Designing a minibinder for a flavin-dependent oxidoreductase

The target is an LLM class flavin-dependent oxidoreductase from Actinomycetes.

Target sequence: MEFGVLLMNYPGCWEDAAFAEQHGFGSAGFVDSPLISGDPFVSMGLTAQATSTMRLGTYLNIASMRSAPAAASAISTINQLAPGRVFFGTGAGYTGRLTFGLKQIGVSRLVEYVNEMRQLLAGEEVHHRHGPHDTVIRMGNSAQIANNRENPIPIFMAADGPLTLAAAGENADGWITTLWFGGAMRGTMMNAPEVFSDSLAALRAAGAAAGRDLSGVPTSWTTSLCILEPGESAVSPRALRASGPISMFAFHSYACNPEIRDFLSPPMQDRVDIYEKEVLSKLDVPRDRLYQAVHDGHLCYLLDGEASVLTEEIVRMMSLTGTASEIAAQLRLMEAAGLKDLMISIPPSAFRETVLDVEKHLMPLLTPTESAVSRD

Starting binder sequence: SRKKIMSILINLFILFEANSEDEEEDKEERKEAKKLLKELKKYKDTPDYFDFALYFTILLSMVVTNVLKPG

Predicted complex (target, then binder):
Amino acid sequence: MEFGVLLMNYPGCWEDAAFAEQHGFGSAGFVDSPLISGDPFVSMGLTAQATSTMRLGTYLNIASMRSAPAAASAISTINQLAPGRVFFGTGAGYTGRLTFGLKQIGVSRLVEYVNEMRQLLAGEEVHHRHGPHDTVIRMGNSAQIANNRENPIPIFMAADGPLTLAAAGENADGWITTLWFGGAMRGTMMNAPEVFSDSLAALRAAGAAAGRDLSGVPTSWTTSLCILEPGESAVSPRALRASGPISMFAFHSYACNPEIRDFLSPPMQDRVDIYEKEVLSKLDVPRDRLYQAVHDGHLCYLLDGEASVLTEEIVRMMSLTGTASEIAAQLRLMEAAGLKDLMISIPPSAFRETVLDVEKHLMPLLTPTESAVSRD
Amino acid sequence: SRKKIMSILINLFILFEANSEDEEEDKEERKEAKKLLKELKKYKDTPDYFDFALYFTILLSMVVTNVLKPG
């Protein structure tokens, strides 16, 4: 099991990434949520300068929001700064498109985007469509960005359902999942390890049908994490700083689409009236502006009143929040299902504490017994 | 039953991920998704539904946003 940090591209996030590298974290992912988070490529470039071994990549580039030529140029520039340490994670986009009133793109467009990216990064000619025009393009070399092809950039695809899992099996060098967080600390996570195992099998089967051997495919899962002290509440100030923001996901979706109330899990459905009273009513914005206002703290901090909505059950459903032994037990189930990399989404105010807690209390429980080689 | 709920969830995922650009295909996908959501609602208070609660909550948040939001 390897550990990475998912960064929200705030000022100084590159110094936090360097701190995580010094404490055993092997990768940094950079979100792409325009108008919510800072720019992933600016942050990644500064992080490339601040680190020496850490792998760096988009997590996830929104395929329809950044053209493949622009993305290929940007990621190739990062690969010049950090040769052989770069990956390109891309997906259909949900939150990052929602803030623009857009749906995610369909699987066919995502596959076309990935194929265009791969061809451009390989220096091949591509038929690029822009409105009614079809133009043959290729990566130029005037800025020497094409000269690092000896360090190929793997393309990772986000995939959670049957169509994207097949597409990732056919087209991707790695698999990223935002896999469902519920029941994480119920002792079994009946849905997460089984869904992960079945999803990976489907991805591998699609790859095999396309002539690809994906037995060693990189796998990455993202969630938030808080290592509780014995007797500490999952809604303690520490737990809310680390795992509170991700635990609000379903309520933010409810604010955008109240019709989902009937489909929320019972623990969350029981809290909707409190959310309306303590959060939404206090935002003092029209209903048609709620999609903006509820995301002001997206993955970074809780808005006023949001803490009162969260319960220990909800936080444990939406994150890896528990004792070190509880979290390790769950991650062993995920590792047995094929998980190789845990990408921890860490709010800025909890960043360094979480990194130190993971290094001290969690990494030793998940280190292979033979990973420690004698210094002889 | 668990098999019925799982079948509904799988089909909702397929429709969500297809998200066809062709207007007639999109219209039919949205209509089918609405039917599946209505059918799924019949199970929301059952023990079998609770076993899928998180998988269901996140998927449905994404599907409802896609299906119910004006195009």

All structures and binding changes described here are computational predictions, and none has been checked by measurement.

What happens with D51→T, T57→S and I58→M in the binder's third helix? D51 has no steady target contact, T57 rests on the target's L264 and hydrogen-bonds to its S265 backbone, and I58 sits against its W180, F181 and F249.

This candidate ranks worse than the start, which stays. S57 only grazes the target, while M58 trades target F181 for A250 and M318. The branched side chains may fit this hydrophobic surface better, though no single mutation can be blamed.

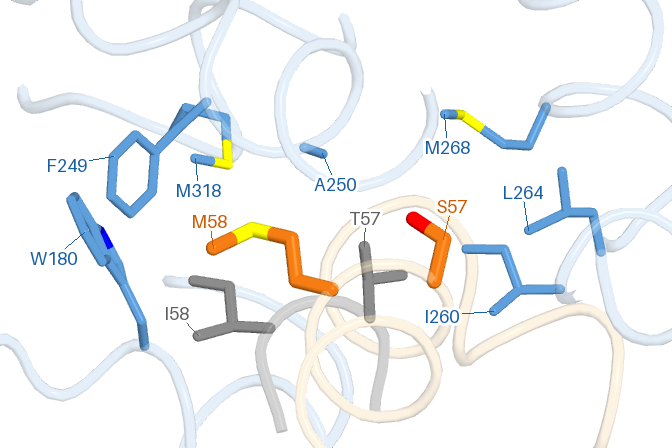
I58→M and T57→S near target W180, F249 and L264, with old side chains gray, new ones orange and target residues blue. The close-ups each come from a single predicted structure, whose polar contacts are dashed; only those that persist from model to model count as bonds in the text.

How about E17→K, E21→D and A53→S? In the first helix, E17 hydrogen-bonds to the target's backbone at V107, G161, L163 and T164, and to the T164 side chain. Loop residue E21 forms a salt bridge with target R109, and third-helix A53 brushes target S265.

The result ranks far worse and is dropped. S53 gains a hydrogen bond to target S265 and K17 one to target Q104, but the E17 network and the salt bridge vanish. Lysine probably cannot replace a carboxylate that accepts hydrogen bonds, although the other mutations may contribute.

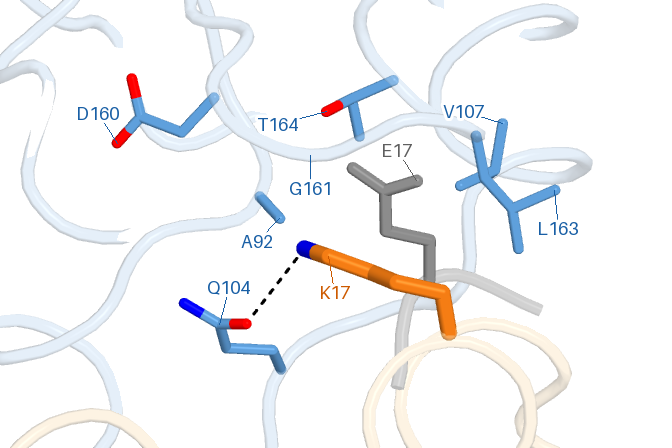
E17→K amid target Q104, V107, G161, L163 and T164.

F50, in the binder's third helix, lies against target P266 and P267. What does F50→E do?

It ranks better, giving a new best design so far. E50 keeps only the P267 contact, while binder R2 and M6 now reach target R186. Glutamate may suit a partly exposed position or let the binder settle differently.

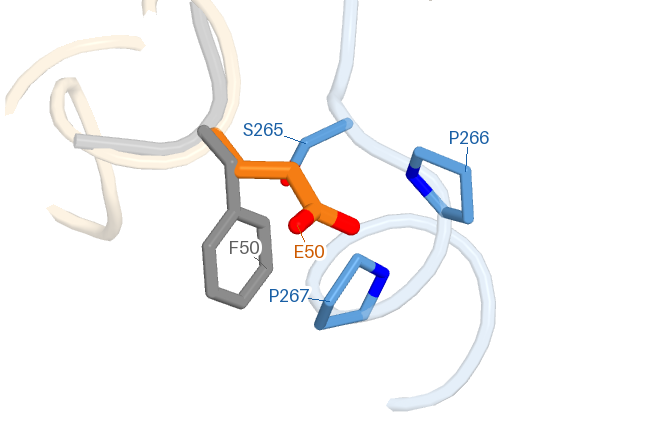
F50→E beside target S265, P266 and P267, with the old binder superimposed on the new pose.

Suppose we add F13→Q and F16→V in the first helix, and D26→Q in the second. F13 covers target D160, G161, F181 and M185, F16 leans on target Q104 with a backbone hydrogen bond, and D26 skims target K103. Which way does the ranking move?

The candidate ranks better, and all three mutations carry forward. Q13 retains target G161 and F181, while V16 and Q26 make only glancing contact. Binder T57 gains target M268, and binder N66 hydrogen-bonds to target Q104, though the R2 and M6 contacts go. Removing two bulky rings may help the third helix seat itself, but the credit cannot be divided.

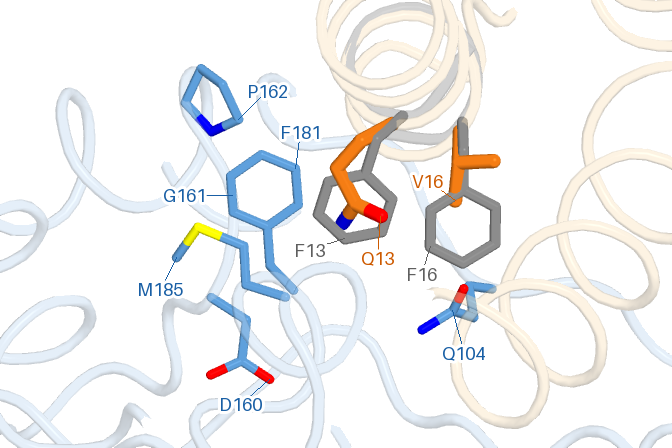
F13→Q and F16→V near target Q104, G161 and F181.

The binder's terminal G71 has no lasting contact with the target. Does G71→N change anything?

The ranking is about the same, so glycine stays. N71 hydrogen-bonds to target K103, but binder A53 loses target M268. A bond from a presumably mobile chain end may be worth little.

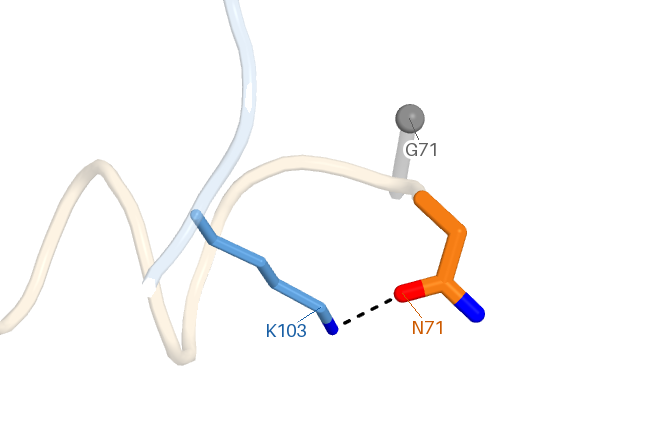
G71→N next to target K103.

What if E21→D comes with third-helix L54→F and M62→Q? E21 pairs with target R109, L54 nestles among target A250, M268, I314, M317 and M318, and M62 touches target Y94.

This one ranks roughly level with the best design so far and is set aside. D21 keeps the salt bridge, F54 adds target F251, and Q62 adds a hydrogen bond to target Q104, while binder A53 loses M268. Each replacement seems able to do its predecessor's job.

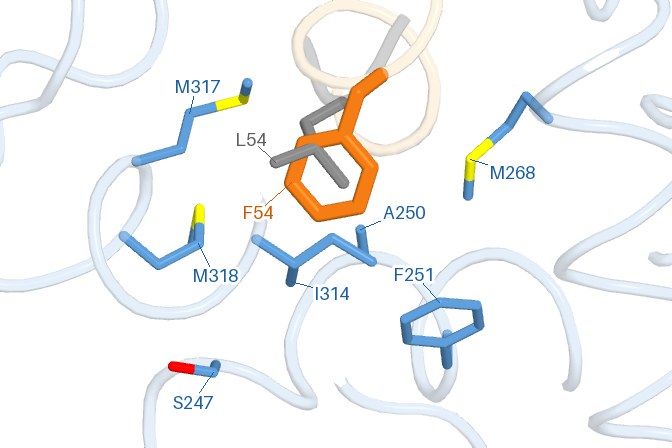
L54→F among target A250, F251, M268, I314, M317 and M318.

Consider K44→I in the second helix with Y49→F and D51→R in the third. K44 and Y49 hydrogen-bond to the target's backbone at D262 and F263 respectively, and D51 now forms a salt bridge with target R186. How does this combination fare?

It ranks far worse and is discarded. The binder adopts a different pose, with I44 and F49 against target R186 and R51 paired with target E194 and D198. Removing two hydrogen-bond donors while reversing a charge plausibly unseats it.

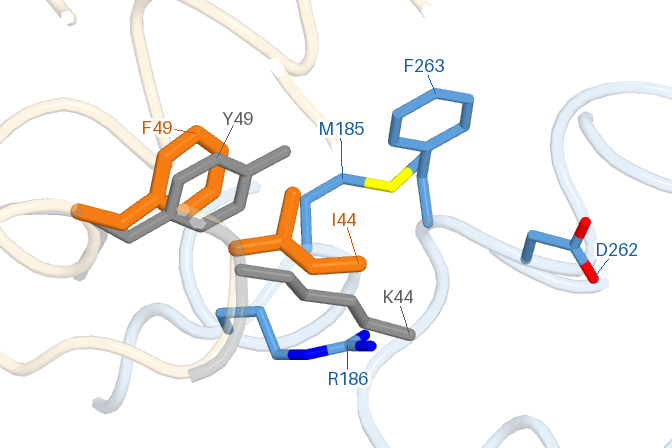
K44→I and Y49→F with target R186, D262 and F263, the old binder overlaid on the new pose.

And K44→R alone, at that lysine bonded to the target's D262 backbone?

The ranking hardly moves, and lysine remains. R44 preserves the bond and adds contacts with target F263 and L264, while binder A53 loses target M268. Either long, positive donor appears to serve.

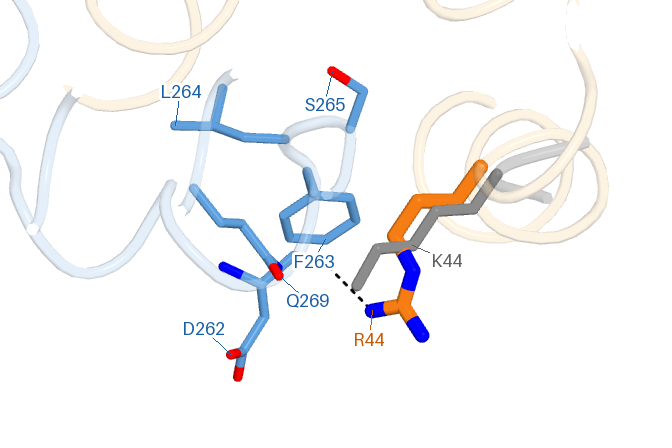
K44→R beside target D262, F263 and L264.

Along the third helix, E50 touches target P267, L54 occupies the patch around target M268 and M317, and Y55 meets target W180, F181, G183 and A184. What would you expect from E50→Y, L54→T and Y55→F?

They leave the ranking about unchanged and are not kept. Y50 spreads across target S265 to P267, T54 gives up M268, and F55 exchanges F181 for target M189, M317 and M318. Gains and losses in packing may cancel.

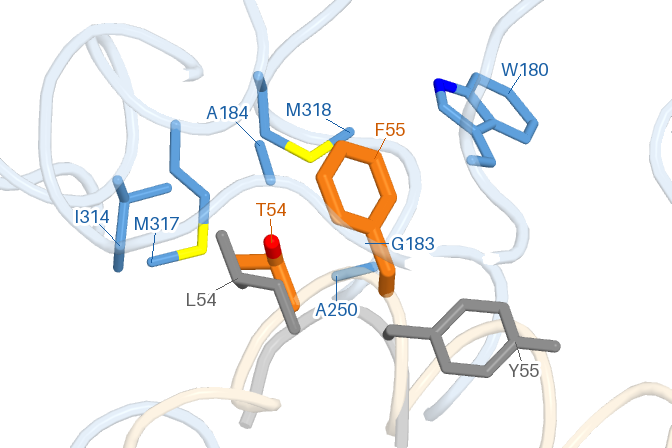
Y55→F and L54→T near target W180, A250, M317 and M318.

Where do E17→I, S61→T and M62→W take us? E17 holds its hydrogen-bond network around target G161 to T164. In the third helix, S61 hydrogen-bonds to target S253 and N257, and M62 rests on target Y94.

The candidate ranks far worse and is abandoned. No reliable pose emerges, so its contacts cannot be read. Isoleucine's side chain cannot make glutamate's hydrogen bonds, a plausible cause, but extra bulk at 61 and 62 could also matter.

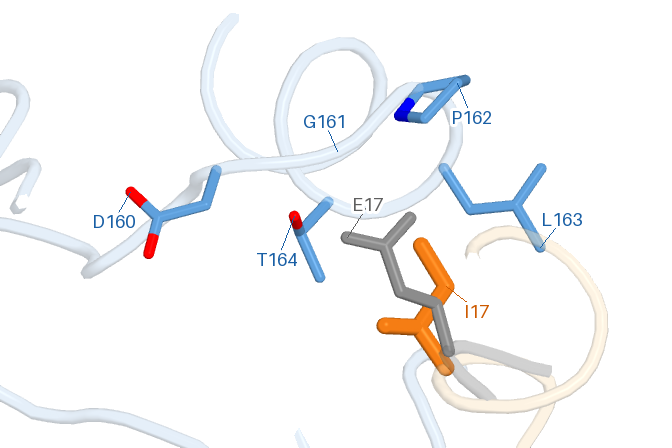
E17→I near target G161, L163 and T164, with the variant placed on the earlier design's pose.

First-helix I14 lies on target P162 and L163, while L54 and Y55 cover the patches around target M317 and W180. What follows from I14→V, L54→F and Y55→S?

There is no clear change in rank, so the best design so far stands. V14 keeps both partners, F54 again adds target F251, and S55 makes only faint contact. Either the tyrosine ring is dispensable or other gains offset its loss.

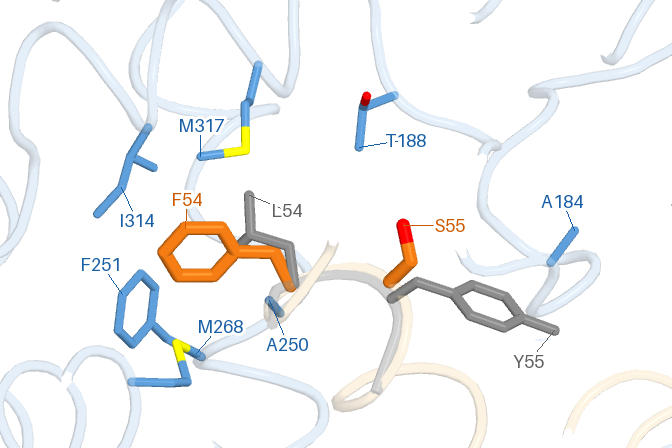
L54→F and Y55→S near target A184, F251, M268 and M317.

Does L9→I matter, at a first-helix leucine that just brushes target A184?

It ranks about the same and is left behind. I9 has no steady partner, suggesting a peripheral position, and small gains and losses elsewhere seem to balance.

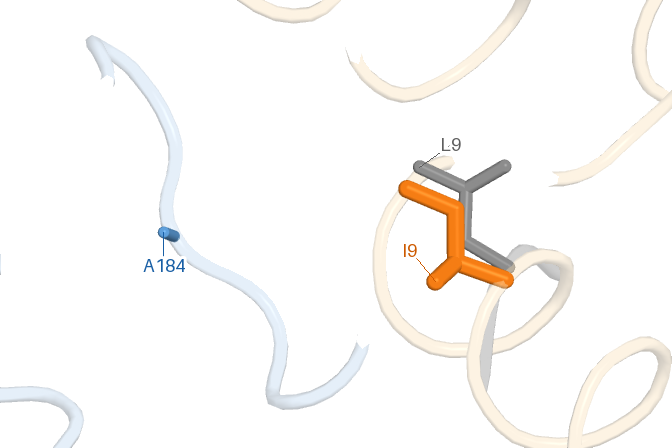
L9→I near target A184.

In the same helix, A18 lightly touches target G106, V107 and L163. How does A18→I compare?

The two rank about equally, and alanine stays. I18 presses against L163, but binder E17 loses its packing against target T164, perhaps an even trade.

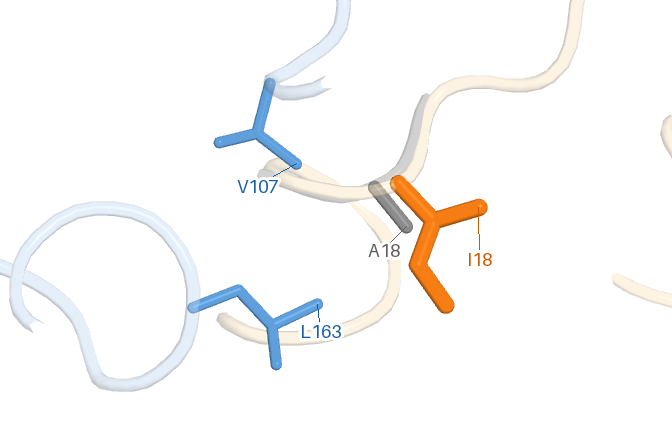
A18→I beside target V107 and L163.

What about F56→I, at a third-helix residue with no consistent target contact?

This candidate ranks better and is kept. I56 only grazes target F263 and L264, while binder E50 gains a hydrogen bond to target S265. A smaller side chain may let the helix settle, but the contacts do not fully explain the result.

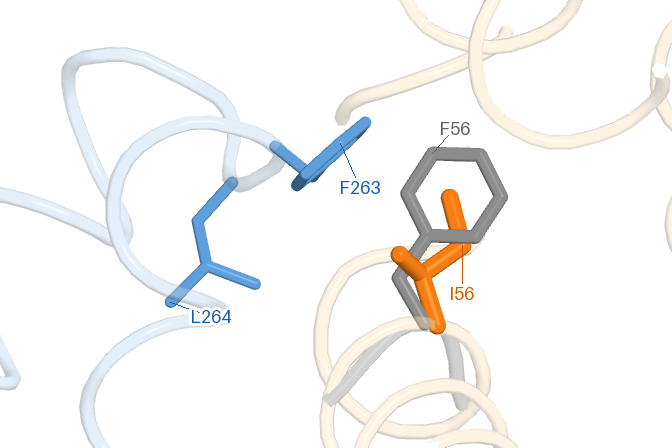
F56→I beside target F263 and L264.

The best design overall carries F13→Q, F16→V, D26→Q, F50→E and F56→I. It ranks far better than the start, and its interface is confidently predicted.

Final binder sequence: SRKKIMSILINLQILVEANSEDEEEQKEERKEAKKLLKELKKYKDTPDYEDFALYITILLSMVVTNVLKPG

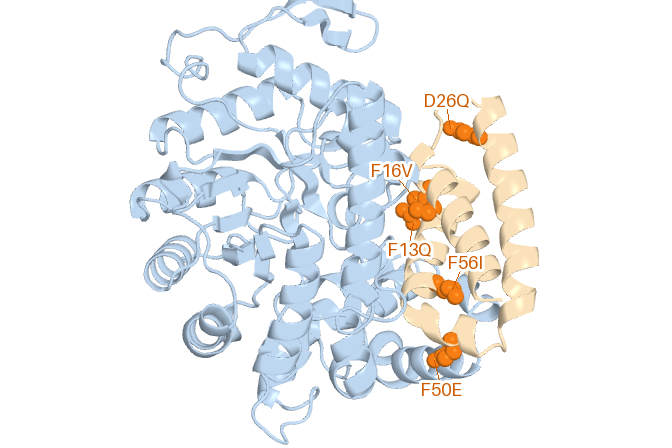
The whole final complex, with the target pale blue, the binder pale orange and side chains that differ from the start as orange spheres.

So what does this target want from a binder? The predictions favor a hydrophobic face on the third helix, with L54 in the target's methionine-rich patch and I58, beside T57, against target W180, F181 and F249. Position 54 also accepts phenylalanine or threonine in the combinations tried.

Around that face, they favor well-placed polar groups: glutamate at 17 for the target's G161 to T164 backbone, an acid at 21 for target R109, and aspartate at 51 for target R186. Lysine or arginine at 44 and tyrosine at 49 bond to the target's D262 and F263 backbone, and serine at 61 to its S253 and N257. Smaller replacements for phenylalanine are favored at 50 and 56, and, as part of a group, at 13 and 16.

The changes to avoid are those that strip away the polar anchors. Every large predicted setback altered either E17 or the K44, Y49 and D51 group, although always through several mutations at once. Extra contacts at 18, 44 or 71 bring no clear predicted gain.